# Antibody recognition of a bacterial HMA domain-containing protein

The target was a bacterial HMA domain-containing protein.

Target sequence: MEKITVKIEGMMCGMCEAHINDVIRRIYPKAKKLVVSRKRNEAAFVSDEPVDEETLRKSIAETGYTFVSYASEPYEKKGLFG

Starting antibody Fv, numbered sequentially along each chain: VH: QVQLVQSGAEVKKPGASVKVSCRASGYTFTDHDISWVRQAPGQGLEWMGWIFARDDDTDYSQKLQGRVTMTTDTSTNTVYMELRTLQSDDTAVYYCARIPYLFPGAKPEYYEFVWGQGTTVTVSS VL: DVVMTQSPLSLPVTLGQPASISCRSSQSLSSSYGLRALNWFQQGPGQSPRRLIYKASNRDSGVPDRFSGSGSGTDFTLKISRVEAEDVGVYYCMQSLNGAWTFGGGTKVEIK

This is the structural model for those sequences.
Amino acid sequence: MEKITVKIEGMMCGMCEAHINDVIRRIYPKAKKLVVSRKRNEAAFVSDEPVDEETLRKSIAETGYTFVSYASEPYEKKGLFG
Amino acid sequence: QVQLVQSGAEVKKPGASVKVSCRASGYTFTDHDISWVRQAPGQGLEWMGWIFARDDDTDYSQKLQGRVTMTTDTSTNTVYMELRTLQSDDTAVYYCARIPYLFPGAKPEYYEFVWGQGTTVTVSS
Amino acid sequence: DVVMTQSPLSLPVTLGQPASISCRSSQSLSSSYGLRALNWFQQGPGQSPRRLIYKASNRDSGVPDRFSGSGSGTDFTLKISRVEAEDVGVYYCMQSLNGAWTFGGGTKVEIK
Repeated sequence: MEKITVKIEGMMCGMCEAHINDVIRRIYPKAKKLVVSRKRNEAAFVSDEPVDEETLRKSIAETGYTFVSYASEPYEKKGLFG
Repeated sequence: QVQLVQSGAEVKKPGASVKVSCRASGYTFTDHDISWVRQAPGQGLEWMGWIFARDDDTDYSQKLQGRVTMTTDTSTNTVYMELRTLQSDDTAVYYCARIPYLFPGAKPEYYEFVWGQGTTVTVSS
Repeated sequence: DVVMTQSPLSLPVTLGQPASISCRSSQSLSSSYGLRALNWFQQGPGQSPRRLIYKASNRDSGVPDRFSGSGSGTDFTLKISRVEAEDVGVYYCMQSLNGAWTFGGGTKVEIK
């Protein structure tokens, strides 16, 4: 599994968070632990499937918010609550 | 059409608290944040924080963290800003402002940055 | 925190003449992906602020076309092509890069 973190600027409002959440859920309906936070300027989620950075970038750009950076790192679920 | 109407002027002593109301109309209250901005006499604008009416999530300026609390009442479409432990340098005009929703395809009124009329709070001994 | 610096602090102008206000930020408000997190506000005497410009160069609804914004990175400019009596007031830039806002110190425009 991979943990994906996208840095996003310009999310000035709560509806902005909800909109980005919906965009990511539409592209990756199986995404786990999806959190969109304007306080942290990011969207983060865990995926069992390959994530295409360019597809994500284009979809976020269509919202009018700014894609800043993308990171992917291995994610290991240890079988705890979570 | 979109309006924010604030409560009247307040005079307080140091150490007291003040609670300013901001009543919203002309839009879906739970679709927008309300931000608070204050302006001391002869000074510039200072951001205090925002509240999102849908879930009551907040963010406060670092300077005011611990002294400010924002709440909503969705039955009256009203936001409250409470500032505690007042000092003389809290004397200011306090504005509420509706944060626009800048999303392609949103209704035109969602793009408006709307301010309340301001509430003068005077803190003096 | 992002520091916003405006100049000049006071700008006396003759009616019908151009005016220019500078705003500088301590860190970039733009990115290679088209971010422009800079806004301009106008506050007339005894009035609430009003947004003029968002995303550095977009005029808000009902804002006359004599107002224009430009710039990127850390340097931004608001221009009034021909100052009118109603333009008297204080102008503020504001960064919206992250959740917390920072305003510039203001520029007072007054008729000479």

All structures and mutational effects described here were predicted by computation, not measured.

## The CDR3 loops and the site around target R38

The first design combined heavy-chain I99->K with light-chain L97->Y and was expected to be a weaker binder than the starting antibody. I99 had packed against target M12, and L97 against target E9. The variant could not be placed reliably, so its contacts were unknown. A charged lysine may have suited the nonpolar methionine poorly, but the bulkier tyrosine could also have been responsible.

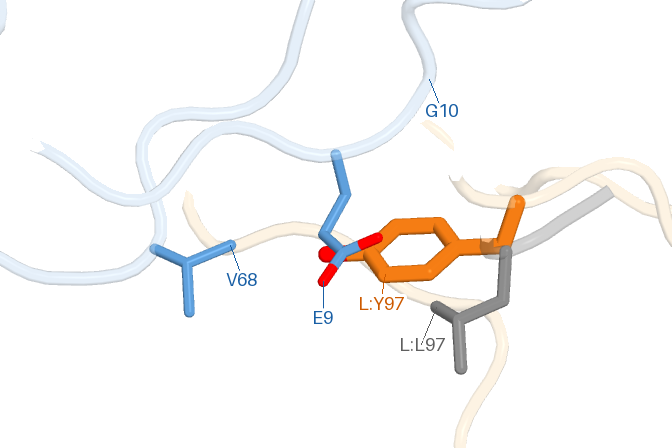
Light-chain L97->Y overlaid on the earlier pose, with the old side chain gray, the new one orange, and target E9, G10 and V68 blue. Dashes in these pictures mark polar contacts in a single prediction; some don't hold up in repeat predictions, and the text doesn't count them.

Heavy-chain D33->N/W50->Q was computed to be strongly unfavorable. D33 had lain against target C13, hydrogen-bonded to the backbone of target G14 and formed a salt bridge with target R38, while W50 had covered target R38 and K39. No dependable pose emerged. Asparagine keeps the shape of aspartate without its charge, and glutamine has no aromatic face, so the pair plausibly removed two supports for the same arginine.

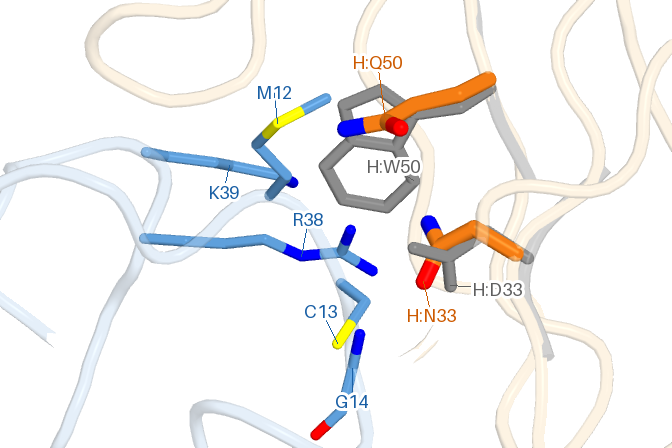
Heavy-chain D33->N/W50->Q overlaid on the earlier pose, with target M12, C13, G14, R38 and K39.

Pairing heavy-chain F103->T with light-chain L97->G left predicted binding about the same. Their packing against target H19 and E9, respectively, gave way to glancing contacts: T103 with target H19 and Y65, and G97 with target N41. The pose shifted, and other light-chain contacts with target E9, M12 and F67 disappeared. The contacts did not explain why these losses cost so little.

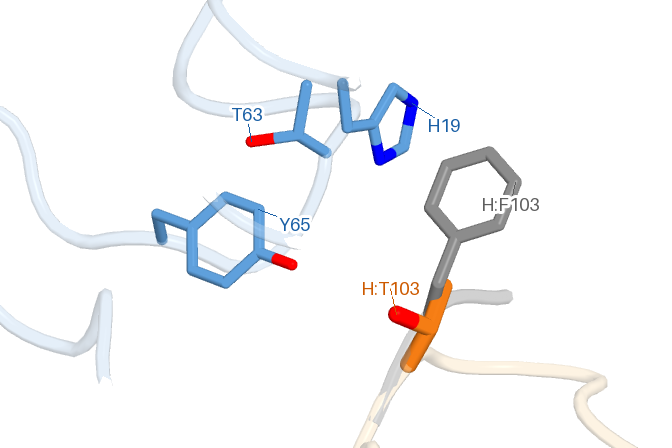
Heavy-chain F103->T beside target H19, T63 and Y65.

Heavy-chain L102->W/F103->L was computed to be neutral, and the starting antibody remained the best design so far. Tryptophan at 102 only grazed target T63 and Y65, as leucine had, while L103 preserved the packing against target H19. Light-chain W101 lost contact with target M12. An aromatic ring at heavy-chain 103 appeared dispensable.

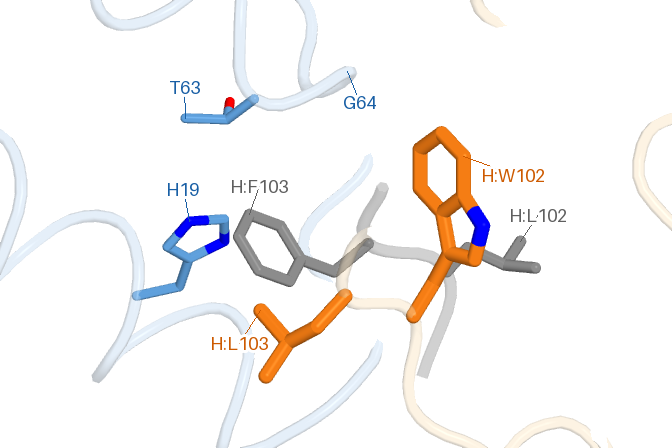
Heavy-chain L102->W/F103->L with target H19, T63 and G64.

## The first two heavy-chain loops and the light-chain edge

With heavy-chain W50->Y/D55->Y, the antibody was expected to be a stronger binder, and it became the best design so far. Where W50 had packed against target R38 and K39, Y50 both packed against R38 and hydrogen-bonded to it, a combination that a ring bearing a hydroxyl allows. D55 had lacked a steady partner, whereas Y55 reached target A18. Heavy-chain R54 also gained contact with target M15, although light-chain Y33 and W101 lost target F67 and M12. Either tyrosine, or both, could have supplied the gain.

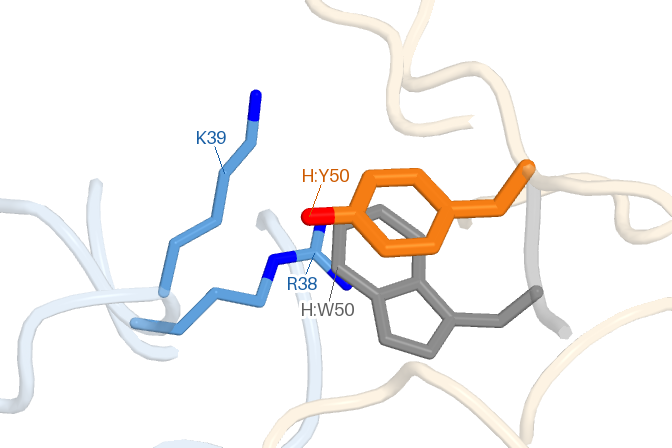
Heavy-chain W50->Y next to target R38 and K39.

On this new background, heavy-chain D33->L with light-chain L97->V was computed to be highly unfavorable. L97 had by then only skimmed target M11 and M12, whereas D33 still engaged target C13, G14 and R38. The variant had no trustworthy placement. Leucine can provide neither a salt bridge nor a side-chain hydrogen bond, which made the loss of the aspartate the likelier cause.

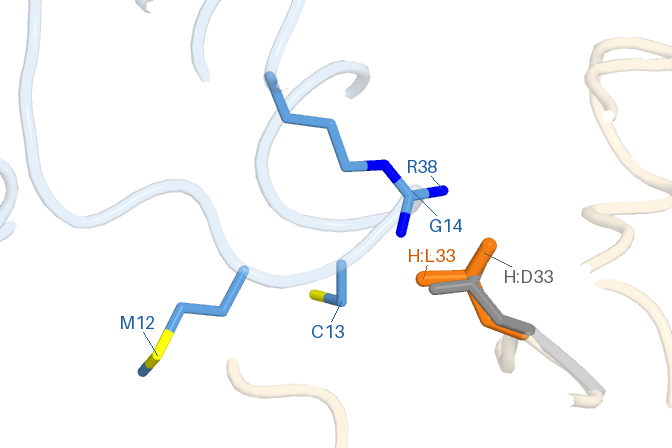
Heavy-chain D33->L superimposed on the earlier pose, with target M12, C13, G14 and R38.

A much weaker binder was expected from heavy-chain D31->P/D33->Y. D31 had made only marginal contact with target M15, and the new contacts could not be assigned. Tyrosine at 33 would put a large neutral ring where a small acid had fitted between target G14 and R38. Proline might also have distorted the loop.

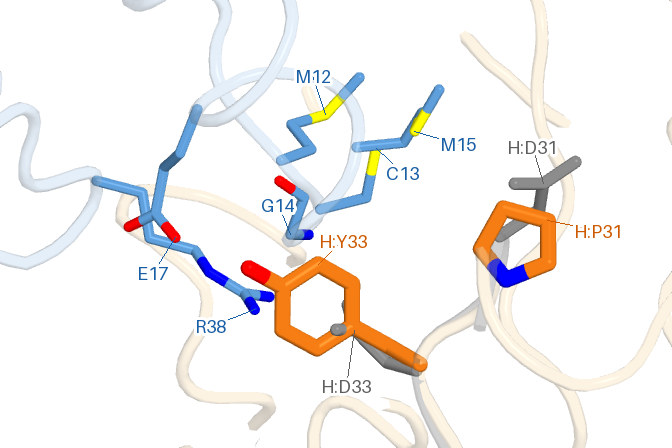
Heavy-chain D31->P/D33->Y overlaid on the earlier pose, with target M12, C13, G14, M15, E17 and R38.

Light-chain Y33->R/G99->R was computed to be very unfavorable. Y33 had rested on target T66, and G99 had sat just within reach of target M12 and R38. No reliable complex was obtained. Added positive charge near target R38 could have been repulsive, and the glycine site may have had no room for a long side chain.

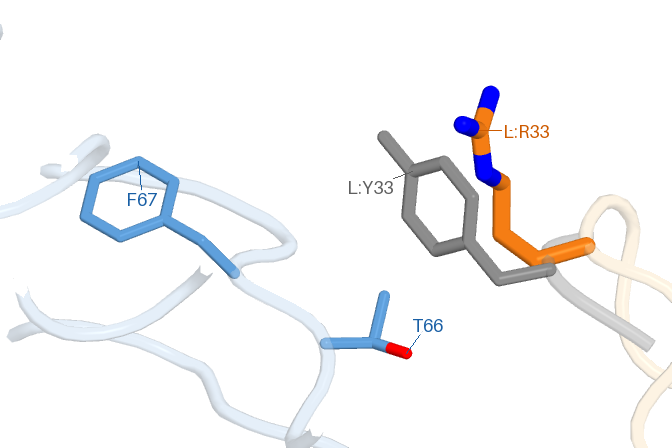
Light-chain Y33->R set on the earlier pose, with target T66 and F67.

The design carrying heavy-chain Y50->H and light-chain G99->L was expected to be a far weaker binder. Both original residues had lain near target R38, and the variant's pose was uncertain. Histidine is shorter than tyrosine and might not have reproduced its hydrogen bond. Crowding at light-chain 99 would fit both the leucine and the arginine results, although neither was tested alone.

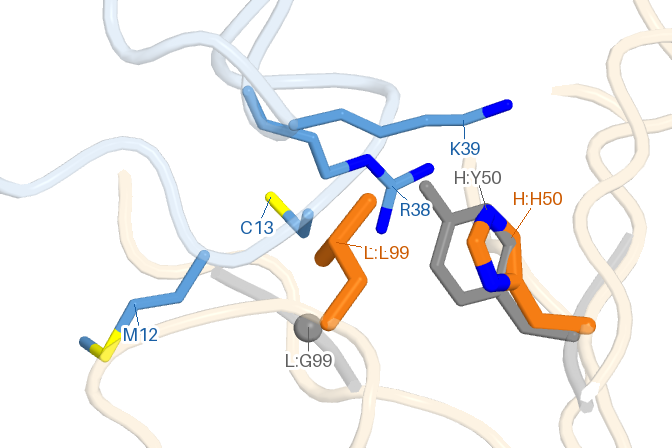
Heavy-chain Y50->H and light-chain G99->L overlaid on the earlier pose, with target M12, C13, R38 and K39.

## The target helix at M15 and the strand at T66

Heavy-chain D57->E/Y101->V was computed to be favorable, and both mutations were carried forward. D57 had sat near the like charge of target E17. Glutamate stayed near it but also formed a salt bridge with target R38, presumably helped by its extra methylene. Y101 had packed against target M15, whereas the compact V101 met both C13 and M15 of the target. Heavy-chain D31 also settled against that methionine. Charge pairing and closer nonpolar fit may both have contributed.

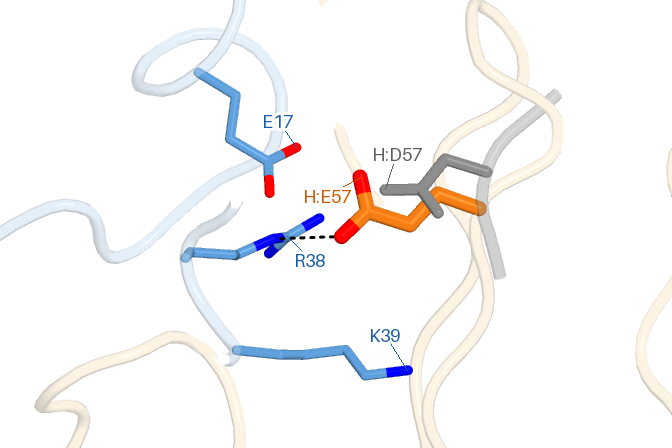
Heavy-chain D57->E among target E17, R38 and K39.

Heavy-chain F113->D with light-chain Y33->Q made no appreciable difference to predicted binding and was not kept. Position 113 had no steady contact in either form. Q33 exchanged the tyrosine's packing on target T66 for faint contacts with target G64, Y65 and T66. Heavy-chain V101 and light-chain L35 gained packing on target M12, perhaps offsetting the contacts that heavy-chain V101 and F103 lost with target M15 and H19.

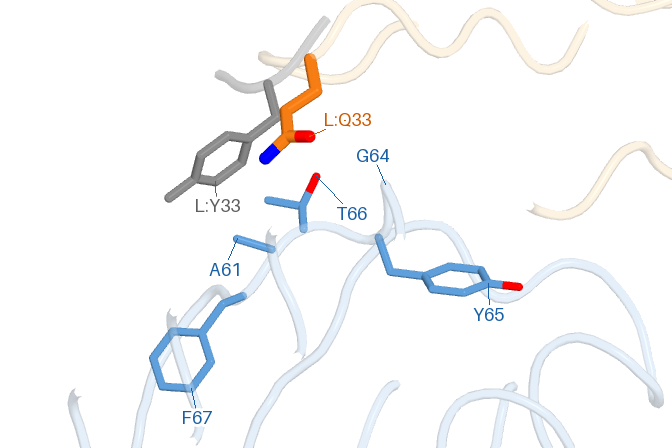
Light-chain Y33->Q with target A61, G64, Y65, T66 and F67.

Heavy-chain Y55->K/V101->Y was expected to give a much weaker binder. K55 formed a salt bridge with target E17 in place of the tyrosine's packing on target A18. The restored Y101 kept target M15 but not C13, and heavy-chain D31 lost its contact with the methionine. The new charge pair apparently could not repay the lost packing, possibly because charged groups must shed water in order to meet.

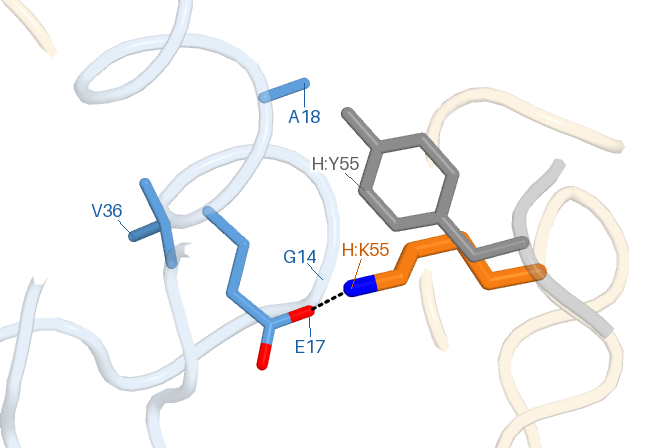
Heavy-chain Y55->K near target G14, E17, A18 and V36.

Light-chain Y33->Q/A56->V was computed to be favorable and became the best design so far. Q33 retained packing against target T66 and added a backbone hydrogen bond with it, while light-chain A37 gained contact with target M12. Position 56 had no steady target contact before or after. The same glutamine had brought no gain alongside heavy-chain F113->D, so either V56 helped indirectly or D113 had masked a benefit.

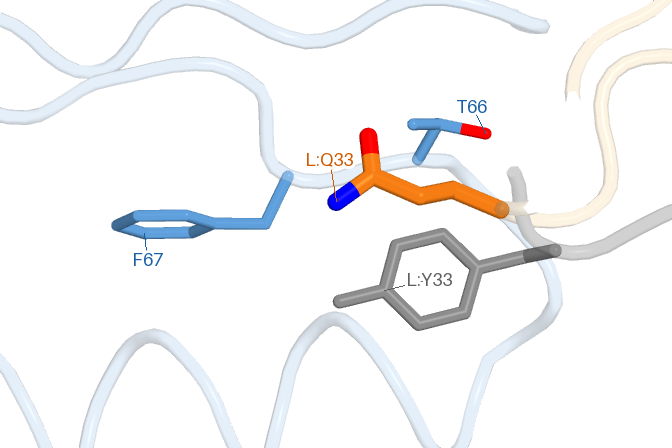
Light-chain Y33->Q beside target T66 and F67.

## The surroundings of target M12

Combining heavy-chain T58->D with light-chain S96->Q was expected to produce a weaker binder. Position 58 kept its backbone hydrogen bond to target K39, and Q96 packed against target M12, which serine had only brushed. However, light-chain A37 lost that methionine and heavy-chain P104 lost target T63. The larger glutamine may have gained its contact at the expense of others, though a cost from the added acid could not be excluded.

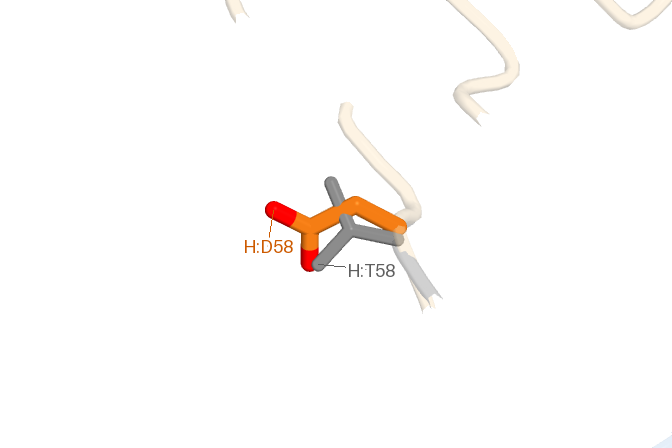
Heavy-chain T58->D, with no target residue near enough to be drawn.

The computed effect of light-chain R36->K/L38->F was neutral, and the pair was not retained. R36 had grazed target M12, whereas K36 hydrogen-bonded to the backbone of target G64. Position 38 remained without a steady partner. Light-chain Q33 traded packing on target T66 for contacts with target E9, G10 and G64, while light-chain A37 and N98 lost packing on target M12 and R38. The gains and losses seemed to cancel.

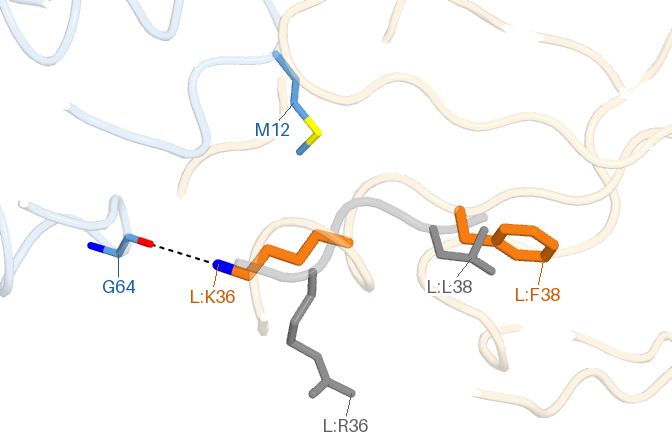
Light-chain R36->K/L38->F with target M12 and G64.

## The heavy-chain face from target H19 to R38

Heavy-chain V101->K/F103->H was computed to be unfavorable. V101 had packed against target C13 and M15, which lysine scarcely reached. F103 had spanned target M15, H19 and Y65, whereas histidine met target M15 and C16. Heavy-chain F52, L102 and P104 picked up contacts, but heavy-chain D31 and light-chain A37 lost theirs with target M15 and M12. More polar side chains probably suited this sulfur-rich surface less well.

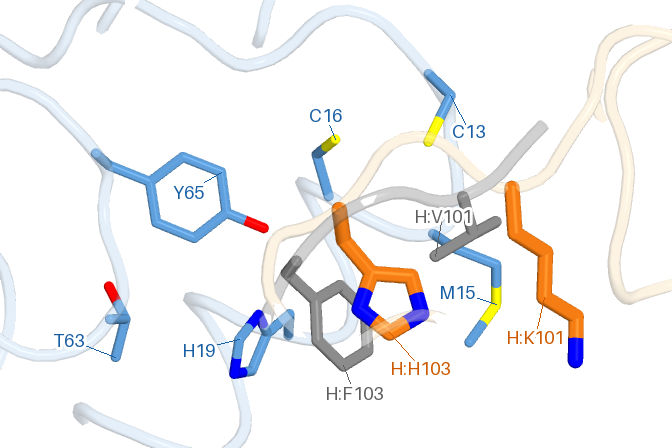
Heavy-chain V101->K/F103->H with target C13, M15, C16, H19, T63 and Y65.

After heavy-chain D33->N/Y50->W, the antibody was expected to be a far weaker binder. D33 and Y50 had held target R38 through a salt bridge and a hydrogen bond, and the variant gave no credible pose. Tryptophan at 50 had supported a defined complex in the starting antibody, so suspicion fell mainly on the missing charge at 33.

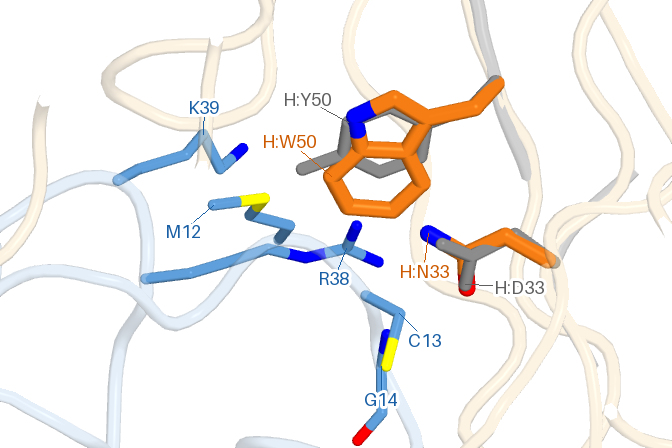
Heavy-chain D33->N/Y50->W superimposed on the earlier pose, with target M12, C13, G14, R38 and K39.

Heavy-chain F103->V/P104->R left expected binding essentially unchanged and was not adopted. V103 kept target M15 and H19 and exchanged target Y65 for C16, while R104 gave up the proline's contact with target T63. Elsewhere, contacts around target M12 and M15 were redistributed, and target K39 gained a salt bridge with heavy-chain D59 while losing its hydrogen bond with heavy-chain T58. These exchanges apparently balanced.

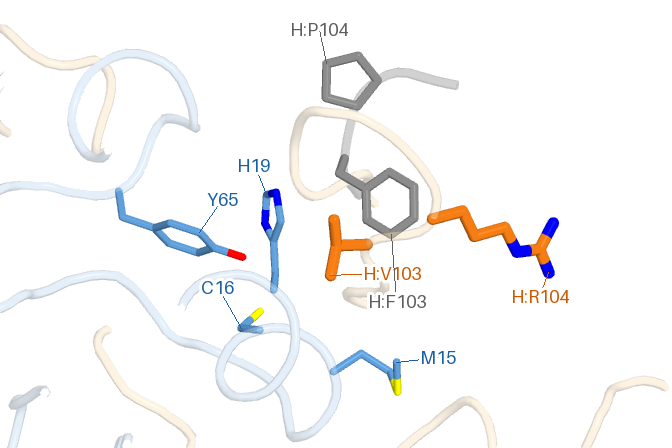
Heavy-chain F103->V/P104->R, with the old binder overlaid on the new pose beside target M15, C16, H19 and Y65.

## The interface as a whole

The best design overall carried heavy-chain W50->Y/D55->Y/D57->E/Y101->V and light-chain Y33->Q/A56->V. It was expected to be a far stronger binder than the starting antibody, although its interface was predicted with only moderate confidence.

Final sequence: VH: QVQLVQSGAEVKKPGASVKVSCRASGYTFTDHDISWVRQAPGQGLEWMGYIFARYDETDYSQKLQGRVTMTTDTSTNTVYMELRTLQSDDTAVYYCARIPVLFPGAKPEYYEFVWGQGTTVTVSS VL: DVVMTQSPLSLPVTLGQPASISCRSSQSLSSSQGLRALNWFQQGPGQSPRRLIYKVSNRDSGVPDRFSGSGSGTDFTLKISRVEAEDVGVYYCMQSLNGAWTFGGGTKVEIK

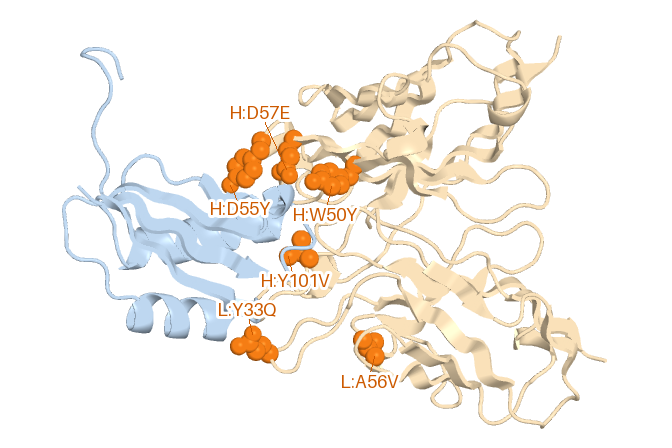
The whole final complex, with the target pale blue, the binder pale orange, and side chains that differ from the start as orange spheres.

The predictions favored a binder that surrounded target R38 with acids and a hydrogen-bonding ring: heavy-chain D33, E57 and Y50. D33 also engaged target C13 and the G14 backbone, and every design that replaced it fared far worse. Along target C13, M15 and A18, the favored side chains were uncharged and able to pack, with valine at heavy-chain 101 and tyrosine at heavy-chain 55. Heavy-chain 103, facing target H19, was more permissive and accepted threonine, leucine or valine. On the light chain, the predictions favored Q33 against target T66, together with V56, and retention of G99, whose backbone hydrogen-bonded to that of target M12 in the final complex.

The predictions argued against removing the acid at heavy-chain 33, placing glutamine or histidine at heavy-chain 50, adding bulk at light-chain 99, or introducing lysine at heavy-chain 55, 99 or 101. Because mutations always came in pairs, each preference at a single position remained an inference.